# Editing a nanobody against a Chloroflexota oxidase-family protein

The target is a pyridoxamine 5'-phosphate oxidase family protein from a Chloroflexota bacterium, possibly just one domain of it. The site lies mostly on β-strands, where nonpolar and aromatic side chains mix with polar and charged ones. Every structure and every shift in binding described here is computed, and none has been checked by measurement.

Target sequence: MIDWTEELLTQIEAFSRVALSYPGIDGYPVVLPLPLAFDRDKRCFTLPIPHQRPVPASMEQVSLTLLRYDEQMKGERYLLLYGHMTETGKDWTFTPSHVVLRQWRRRA

Starting nanobody, 114 residues: QVQLVESGGGLVQAGGSLRLSCAASGSGSAFNLAGWYRQAPGKQRELVAAILFDGNINYADSVKGRFTLSRDNAKNTVYLQMNSLKPEDTAVYYCNVLAFREYWGQGTQVTVSS

Computed backbone of the complex, before any changes:
């Protein structure tokens, strides 16, 4: 499971752009760019549901890719989260279950 | 299921050029990240270049100025133009696409002779 250290929480909050991906009804990926809305205490993300969203084939196999520009490394950095989503009123809630760090580097 | 079809590898003399292509099956432009990794014998797989869903491109320092990543959204294809090739660029190059799951191509060999 996820080790929710203060370092991880702080790093998540430094991201500003996200892309949600889930399987469409044809089994191919749907990708939706969304604003970042992370709840540090609940350790989940609020996802505004697009008005014309493609219907997901599954809410249990979902990914959220977080992106930011790192000024010291002068490049884009990303953090990939796997998890599931649930519909909460007019929004979806993404609950991560697994973190994959691909290009994660923190400079002193 | 998304399948990645790689092409464009081969043997080339130092200073030459190659263009790699990676075509993804299924829905067009549906990715969080797409790009290329490479792995030389006895070395770890390393990032070469990646294009993100917002259009920004990240290059490894060793290839900046020589390699250019581009994307054709209509064809759901990413390209890696490799110029001024060096023997150190010899490796298997893998296409990588990140969506609700991770997809990898089978790899294409690039060999740069001196």
């Amino acid at each position: 499971m996820i080790d929710w250290t203060e370092e991880l929480l702080t790093q998540i909050e430094a991201f500003s752009r996200v892309a949600l991906s889930y399987p469409g009804i044809d089994g191919y990926p749907v990708v939706l760019p969304l604003p970042l809305a992370f709840d540090r205490d609940k350790r989940c993300f609020t996802l505004p549901i697009p008005h014309q969203r493609p219907v997901p084939a599954s809410m249990e196999q979902v990914s959220l890719t977080l992106l930011r520009y790192d000024e010291q490394m002068k490049g884009e950095r990303y953090l990939l989260l796997y998890g599931h989503m649930t519909e909460t009123g007019k929004d979806w809630t993404f609950t991560p279950s697994h973190v994959v760090l691909r290009q994660w580097r923190r400079r002193a | 299921q998304v399948q990645l079809v790689e092409s464009g590898g081969g043997l080339v003399q130092a200073g030459g050029s190659l263009r790699l292509s990676c075509a993804a099956s299924g829905s067009g432009s549906a990715f969080n990240l797409a790009g290329w990794y490479r792995q030389a014998p006895g070395k770890q797989r390393e990032l070469v270049a990646a294009i993100l869903f917002d259009g920004n491109i990240n290059y490894a320092d060793s290839v900046k100025g020589r390699f250019t990543l581009s994307r054709d959204n209509a064809k759901n294809t990413v390209y890696l133009q490799m110029n001024s090739l060096k023997p150190e660029d010899t490796a298997v190059y893998y296409c990588n696409v990140l969506a609700f799951r991770e997809y990898w191509g089978q790899g294409t060999q690039v060999t740069v002779s001196s």

Numbering runs sequentially along each chain rather than following an antibody scheme. Target residues are always labelled as such, and all others belong to the nanobody. Each step edits the baseline, meaning the best design so far.

## Step 1: F100→M

In CDR3, F100 rests against target S21, Y22, P23 and P29, while its backbone hydrogen-bonds to target S21. The methionine variant is a poorer predicted binder and has no reliable pose. A flexible chain probably cannot replace a flat ring on this proline-rich patch.

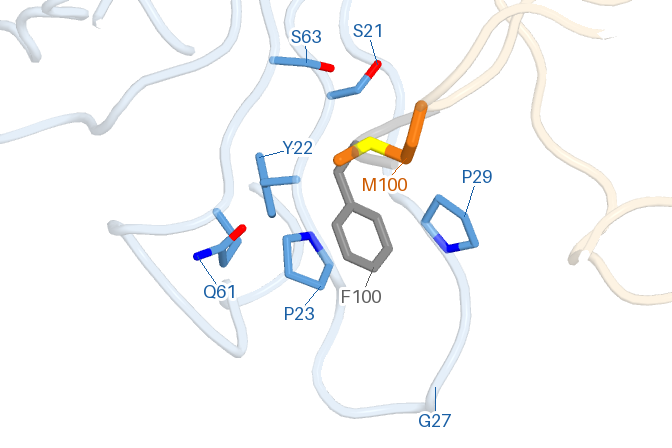
F100→M near target S21, Y22, P23 and P29, with the old side chain gray, the new one orange and target residues blue. Here and below, any dashes link polar atoms that lie close in one sampled model; a bond that most other predictions lack is treated as absent in the text.

## Step 2: E102→V

CDR3's E102 forms a salt bridge with target R102. Valine here is expected to reduce affinity sharply, and the placement of the nanobody becomes uncertain. Losing the charge that pairs with the arginine is the likely cause.

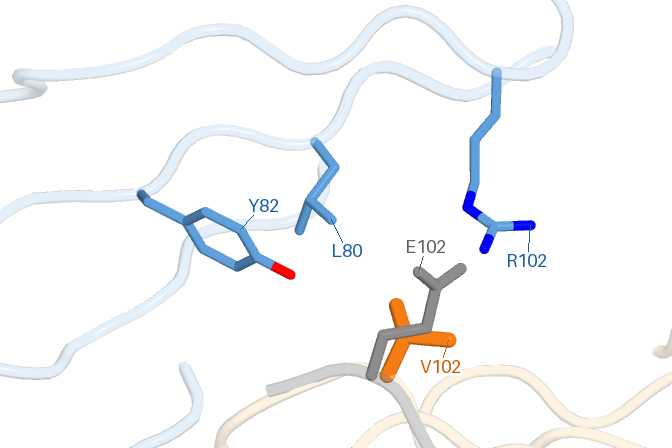
E102→V, overlaid on the baseline pose, near target L80, Y82 and R102.

## Step 3: N56→D + A99→V

N56 in CDR2 touches and hydrogen-bonds to target E76. A99 in CDR3 sits against target P29, its backbone bonded to target S63. The pair ranks lower, with no dependable pose. Aspartate might repel the glutamate, or valine might crowd its neighbours, but this step cannot separate the two.

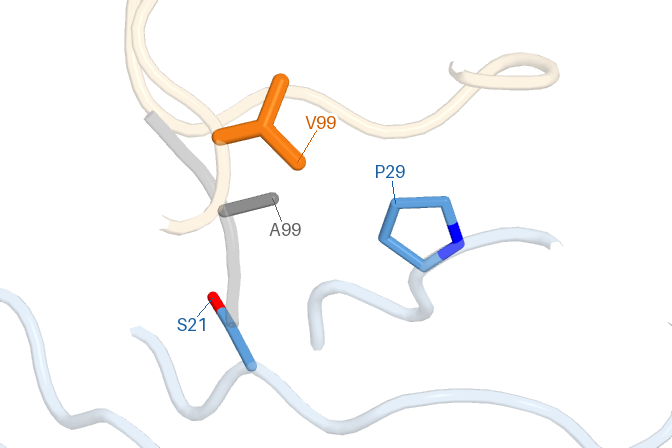
A99→V beside target S21 and P29.

## Step 4: F100→V

This edit puts a short, branched side chain where the ring meets target S21, Y22, P23 and P29. It underperforms in silico and leaves the binding mode unresolved. As with methionine, being nonpolar seems insufficient without the ring's broad face.

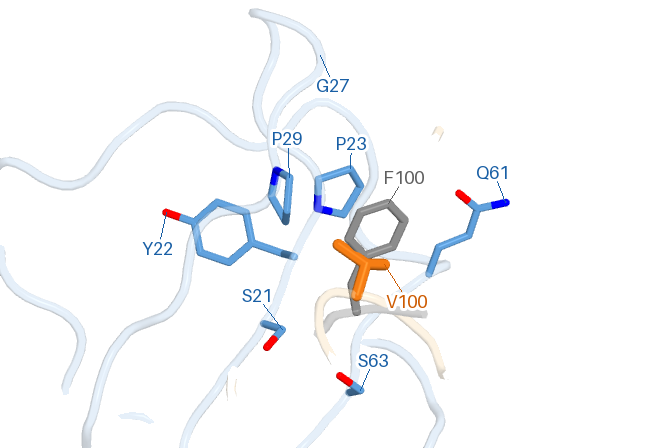
F100→V near target S21, Y22, P23 and P29.

## Step 5: A30→V + F100→R

Both A30, in CDR1, and F100 lean on target P29. With the two replaced, the design is expected to be a much weaker binder, and no trustworthy pose emerges. Removing the ring again fits the earlier losses, though valine at 30 may share the blame.

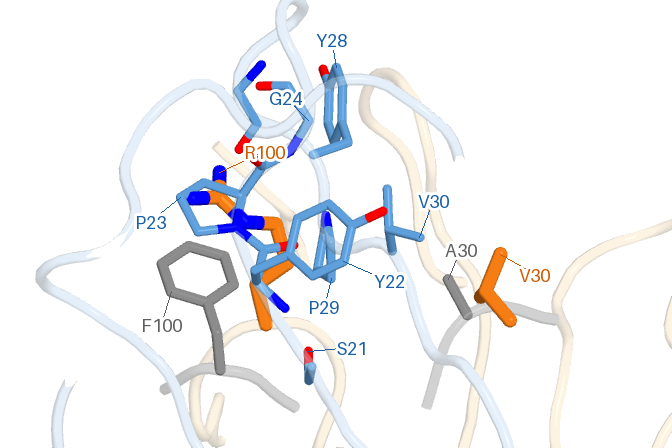
A30→V + F100→R, overlaid on the baseline pose, near target Y22, P23, Y28 and P29.

## Step 6: L33→P

L33 in CDR1 lies against target Y78. Proline ranks far lower, without a settled pose. It shortens the side chain, removes a backbone NH and restricts the chain's geometry, so both packing and loop shape could suffer.

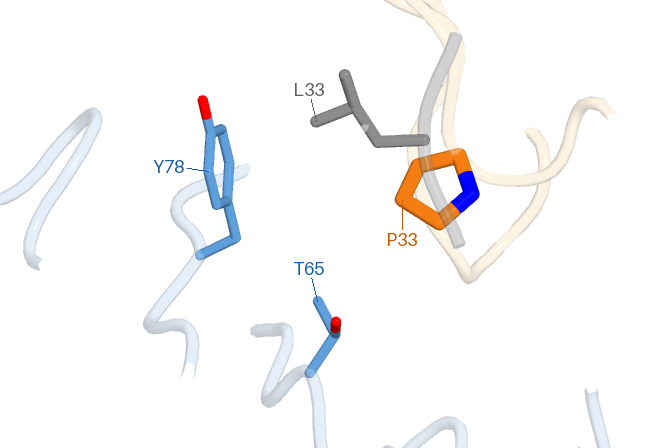
L33→P, overlaid on the baseline pose, near target T65 and Y78.

## Step 7: D54→Q

D54 in CDR2 makes a salt bridge with target R17 but also sits near the like-charged target E76. Glutamine gives a far poorer predicted binder whose position is uncertain. The attraction to arginine apparently matters more than any relief from repulsion.

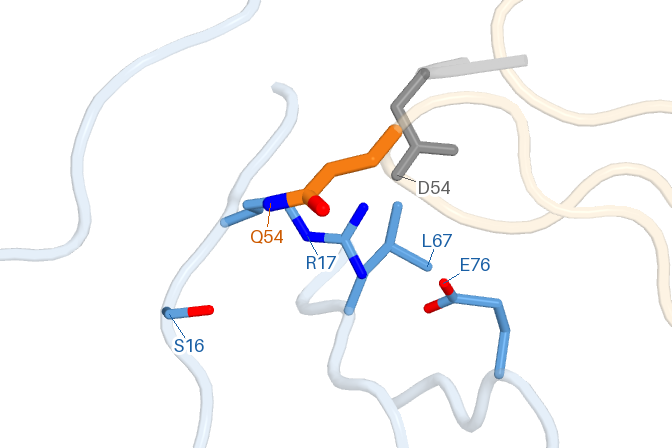
D54→Q, overlaid on the baseline pose, near target R17 and E76.

## Step 8: L98→D

CDR3's L98 nestles against target Y78 and L80. The aspartate variant underperforms badly in silico and yields no convincing pose. Burying a charge against these side chains probably costs it water without providing a good partner.

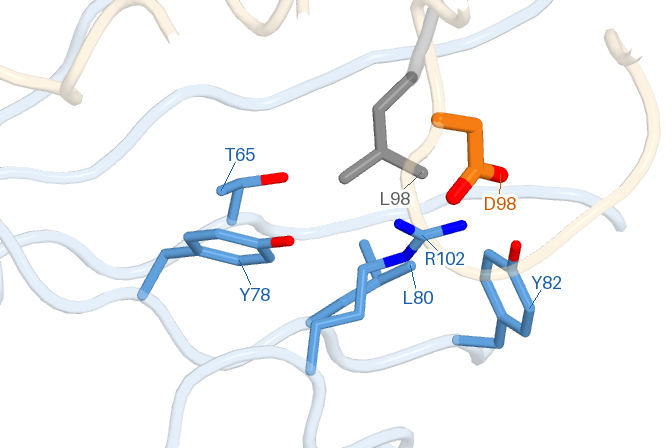
L98→D, overlaid on the baseline pose, near target Y78, L80 and R102.

## Step 9: L98→V

The same leucine, touching target Y78 and L80, now becomes a smaller nonpolar residue. This edit is expected to enhance affinity and joins the baseline. V98 keeps the contact with target L80, while L52 in CDR2 now meets target Y78. Unlike aspartate, valine preserves the greasy surface, and its smaller size may let the neighbours settle more comfortably.

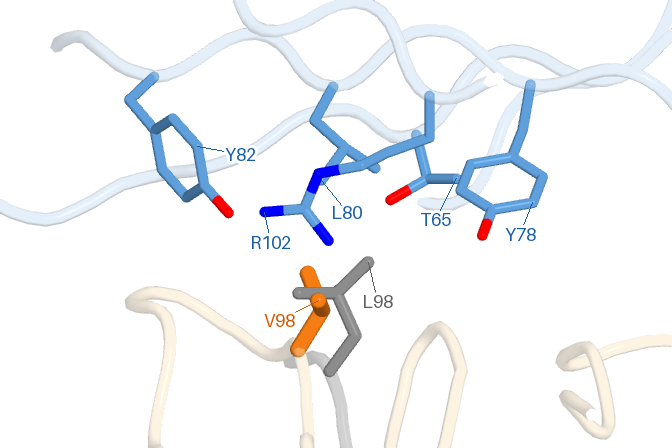
L98→V near target T65, Y78 and L80.

## Step 10: N32→V

N32 in CDR1 hydrogen-bonds to the backbone of target A19 and to target T65, which it also presses against. Valine ranks about level and is not kept. It packs against target A19, V31 and T65, so new nonpolar contact plausibly offsets the lost hydrogen bonds.

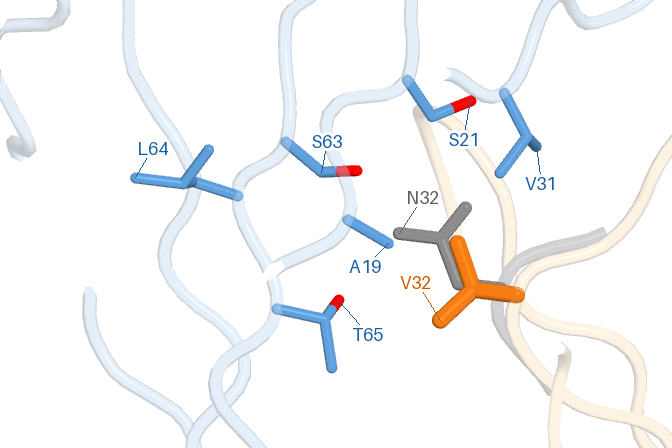
N32→V among target A19, V31 and T65.

## Step 11: A99→I

A99 touches target P29 and bonds through its backbone to target S63. Isoleucine is expected to reduce affinity greatly, and the pose is no longer reliable. There seems to be little room for a branched side chain here, which also fits the loss in step 3.

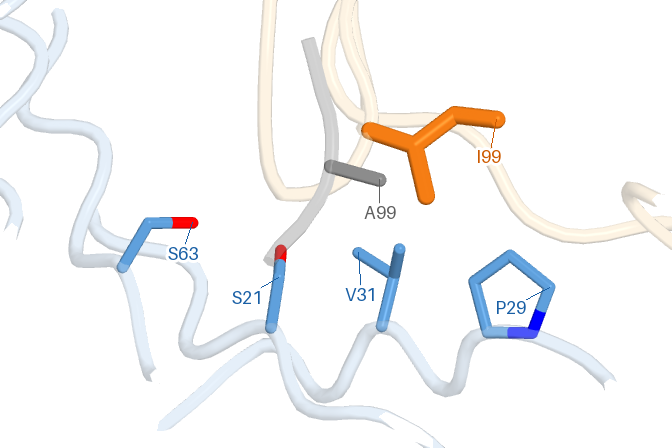
A99→I near target S21, P29, V31 and S63.

## Step 12: F53→Y + E102→Y

In the current baseline, CDR2's F53 covers target V18, A19, T65 and L67, and E102 pairs with target R102. The double edit ranks much lower and has no well-defined pose. Breaking the salt bridge could be enough, as step 2 suggests, so the effect of a hydroxyl at 53 remains unknown.

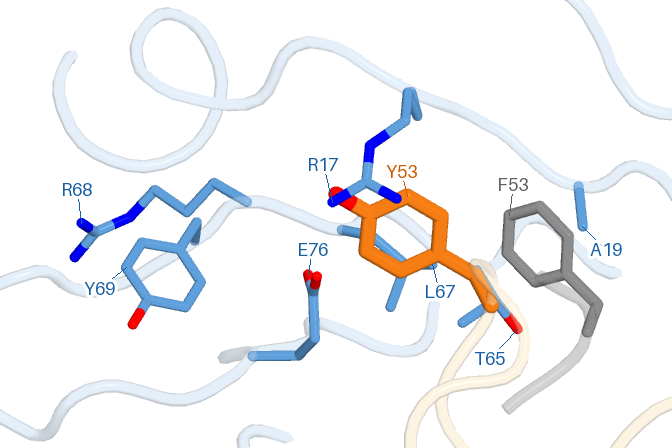
F53→Y, overlaid on the baseline pose, near target A19, T65 and L67.

## Step 13: N56→T

N56 hydrogen-bonds to target E76. With threonine, predicted binding is essentially unchanged, and the baseline stays. T56 touches the same glutamate without the hydrogen bond, suggesting that this bond contributes little.

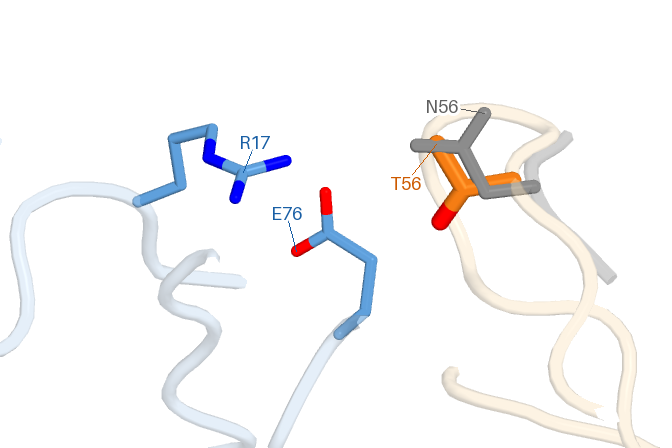
N56→T near target R17 and E76.

## Step 14: G26→I

G26 in CDR1 only grazes target Y28. The isoleucine variant performs about the same in silico and is left behind. It does reach target Y28 and P29, but the added packing brings no evident gain, and the contacts do not say why.

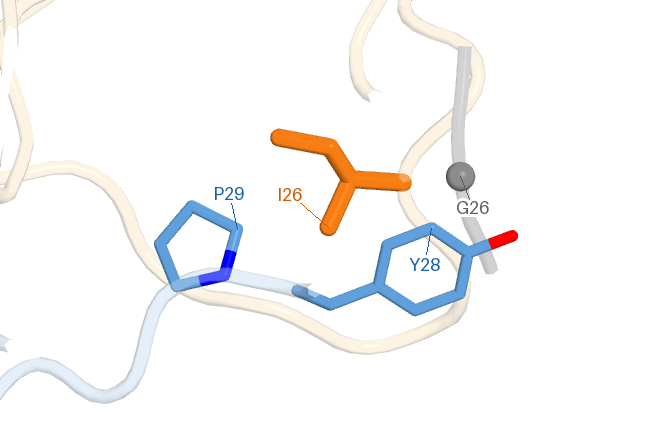
G26→I beside target Y28 and P29.

## Step 15: S29→G + N58→D

S29 in CDR1 brushes target Y28 and P29. N58 in CDR2 hydrogen-bonds to the backbone of target E76 and lies against that residue and target W104. The pair ranks roughly even with the baseline and is not adopted. G29 has no lasting target contact, while D58 touches target W104 and forms a salt bridge with target R77. The new bridge may merely replace what was lost, though neither edit is tested alone.

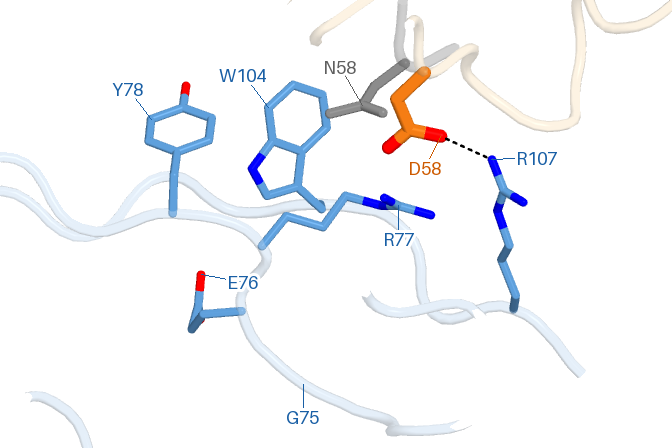
N58→D near target E76, R77 and W104.

## Step 16: A30→S

A30 now rests on target V31. Serine makes a better predicted binder and is carried forward. S30 keeps that contact, and neighbouring F31 comes to lie against target P29. No new hydrogen bond to the target appears, so a small adjustment of CDR1 may be responsible.

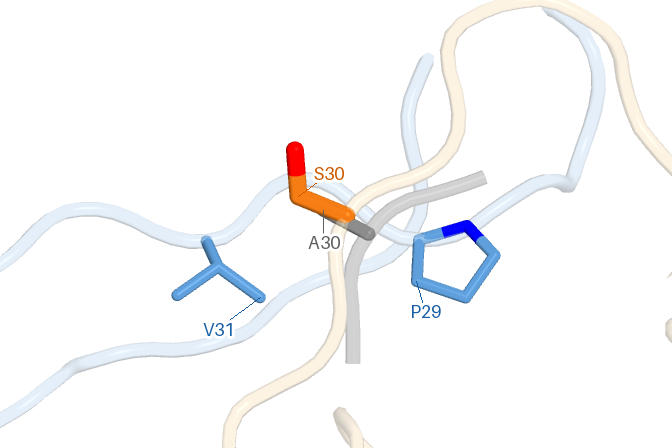
A30→S near target P29 and V31.

## Step 17: N32→V + L52→A

N32 holds its hydrogen bonds to target A19 and T65, while L52 contacts target L67, E76 and Y78. Together the edits outperform the baseline in silico, and both are kept. V32 packs against target A19, V31 and T65, and A52 only skims target L67. Framework residue Y37 loses its hydrogen bond to target Y78, N58 loses its bond to the backbone of target E76, and F53 no longer touches target R17.

These losses do not explain the gain. N32→V alone was neutral on an earlier baseline, so trimming L52 may allow a better fit, but that edit is never isolated.

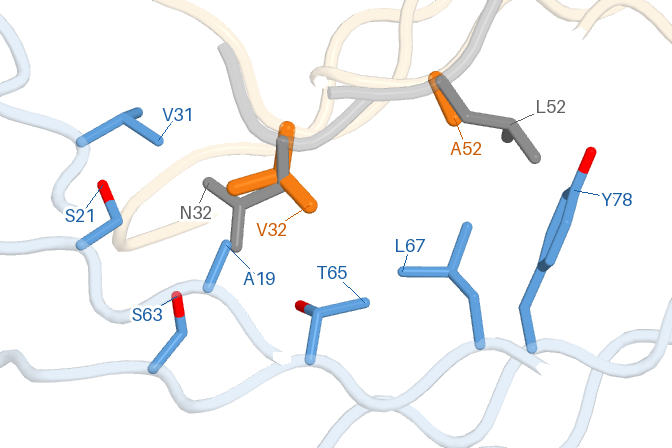
N32→V + L52→A near target A19, V31, T65, L67 and Y78.

## The resulting design

The best design carries A30→S + N32→V + L52→A + L98→V. It ranks far higher than the start, and its interface is modelled with confidence.

Final sequence: QVQLVESGGGLVQAGGSLRLSCAASGSGSSFVLAGWYRQAPGKQRELVAAIAFDGNINYADSVKGRFTLSRDNAKNTVYLQMNSLKPEDTAVYYCNVVAFREYWGQGTQVTVSS

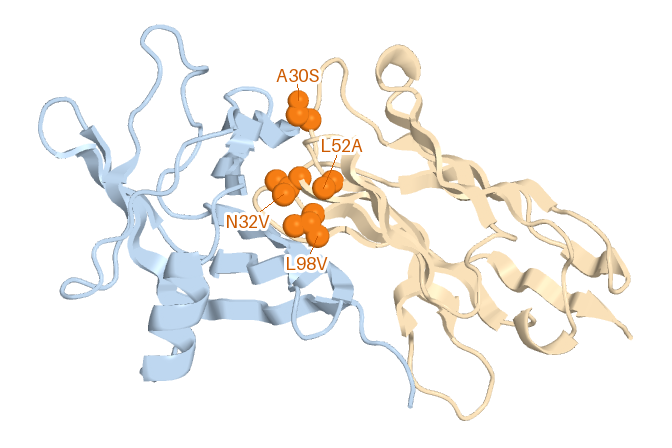
The whole final complex, with the target pale blue, the nanobody pale orange and side chains that differ from the start as orange spheres.

## What this target wants

The predictions favor acidic side chains at 54 and 102, paired with target R17 and R102. Y37 and N96 add hydrogen bonds to target R102, though neither is tested. Phenylalanine is preferred at 100, against target Y22, P23 and P29, and leucine at 33 stays on target Y78. F53 covers the patch around target A19 and L67, while L47, A50 and N58 meet target W104.

Elsewhere, the predictions favor compact side chains: valine at 98 against target L80, alanine at 99, serine at 30, and valine at 32 combined with alanine at 52. Positions 26, 29, 56 and 58 appear tolerant of the edits tried, without gaining from them. The changes to avoid, as modelled, are neutralizing D54 or E102, removing the ring at 100, adding bulk at 99, and placing aspartate at 98 or proline at 33.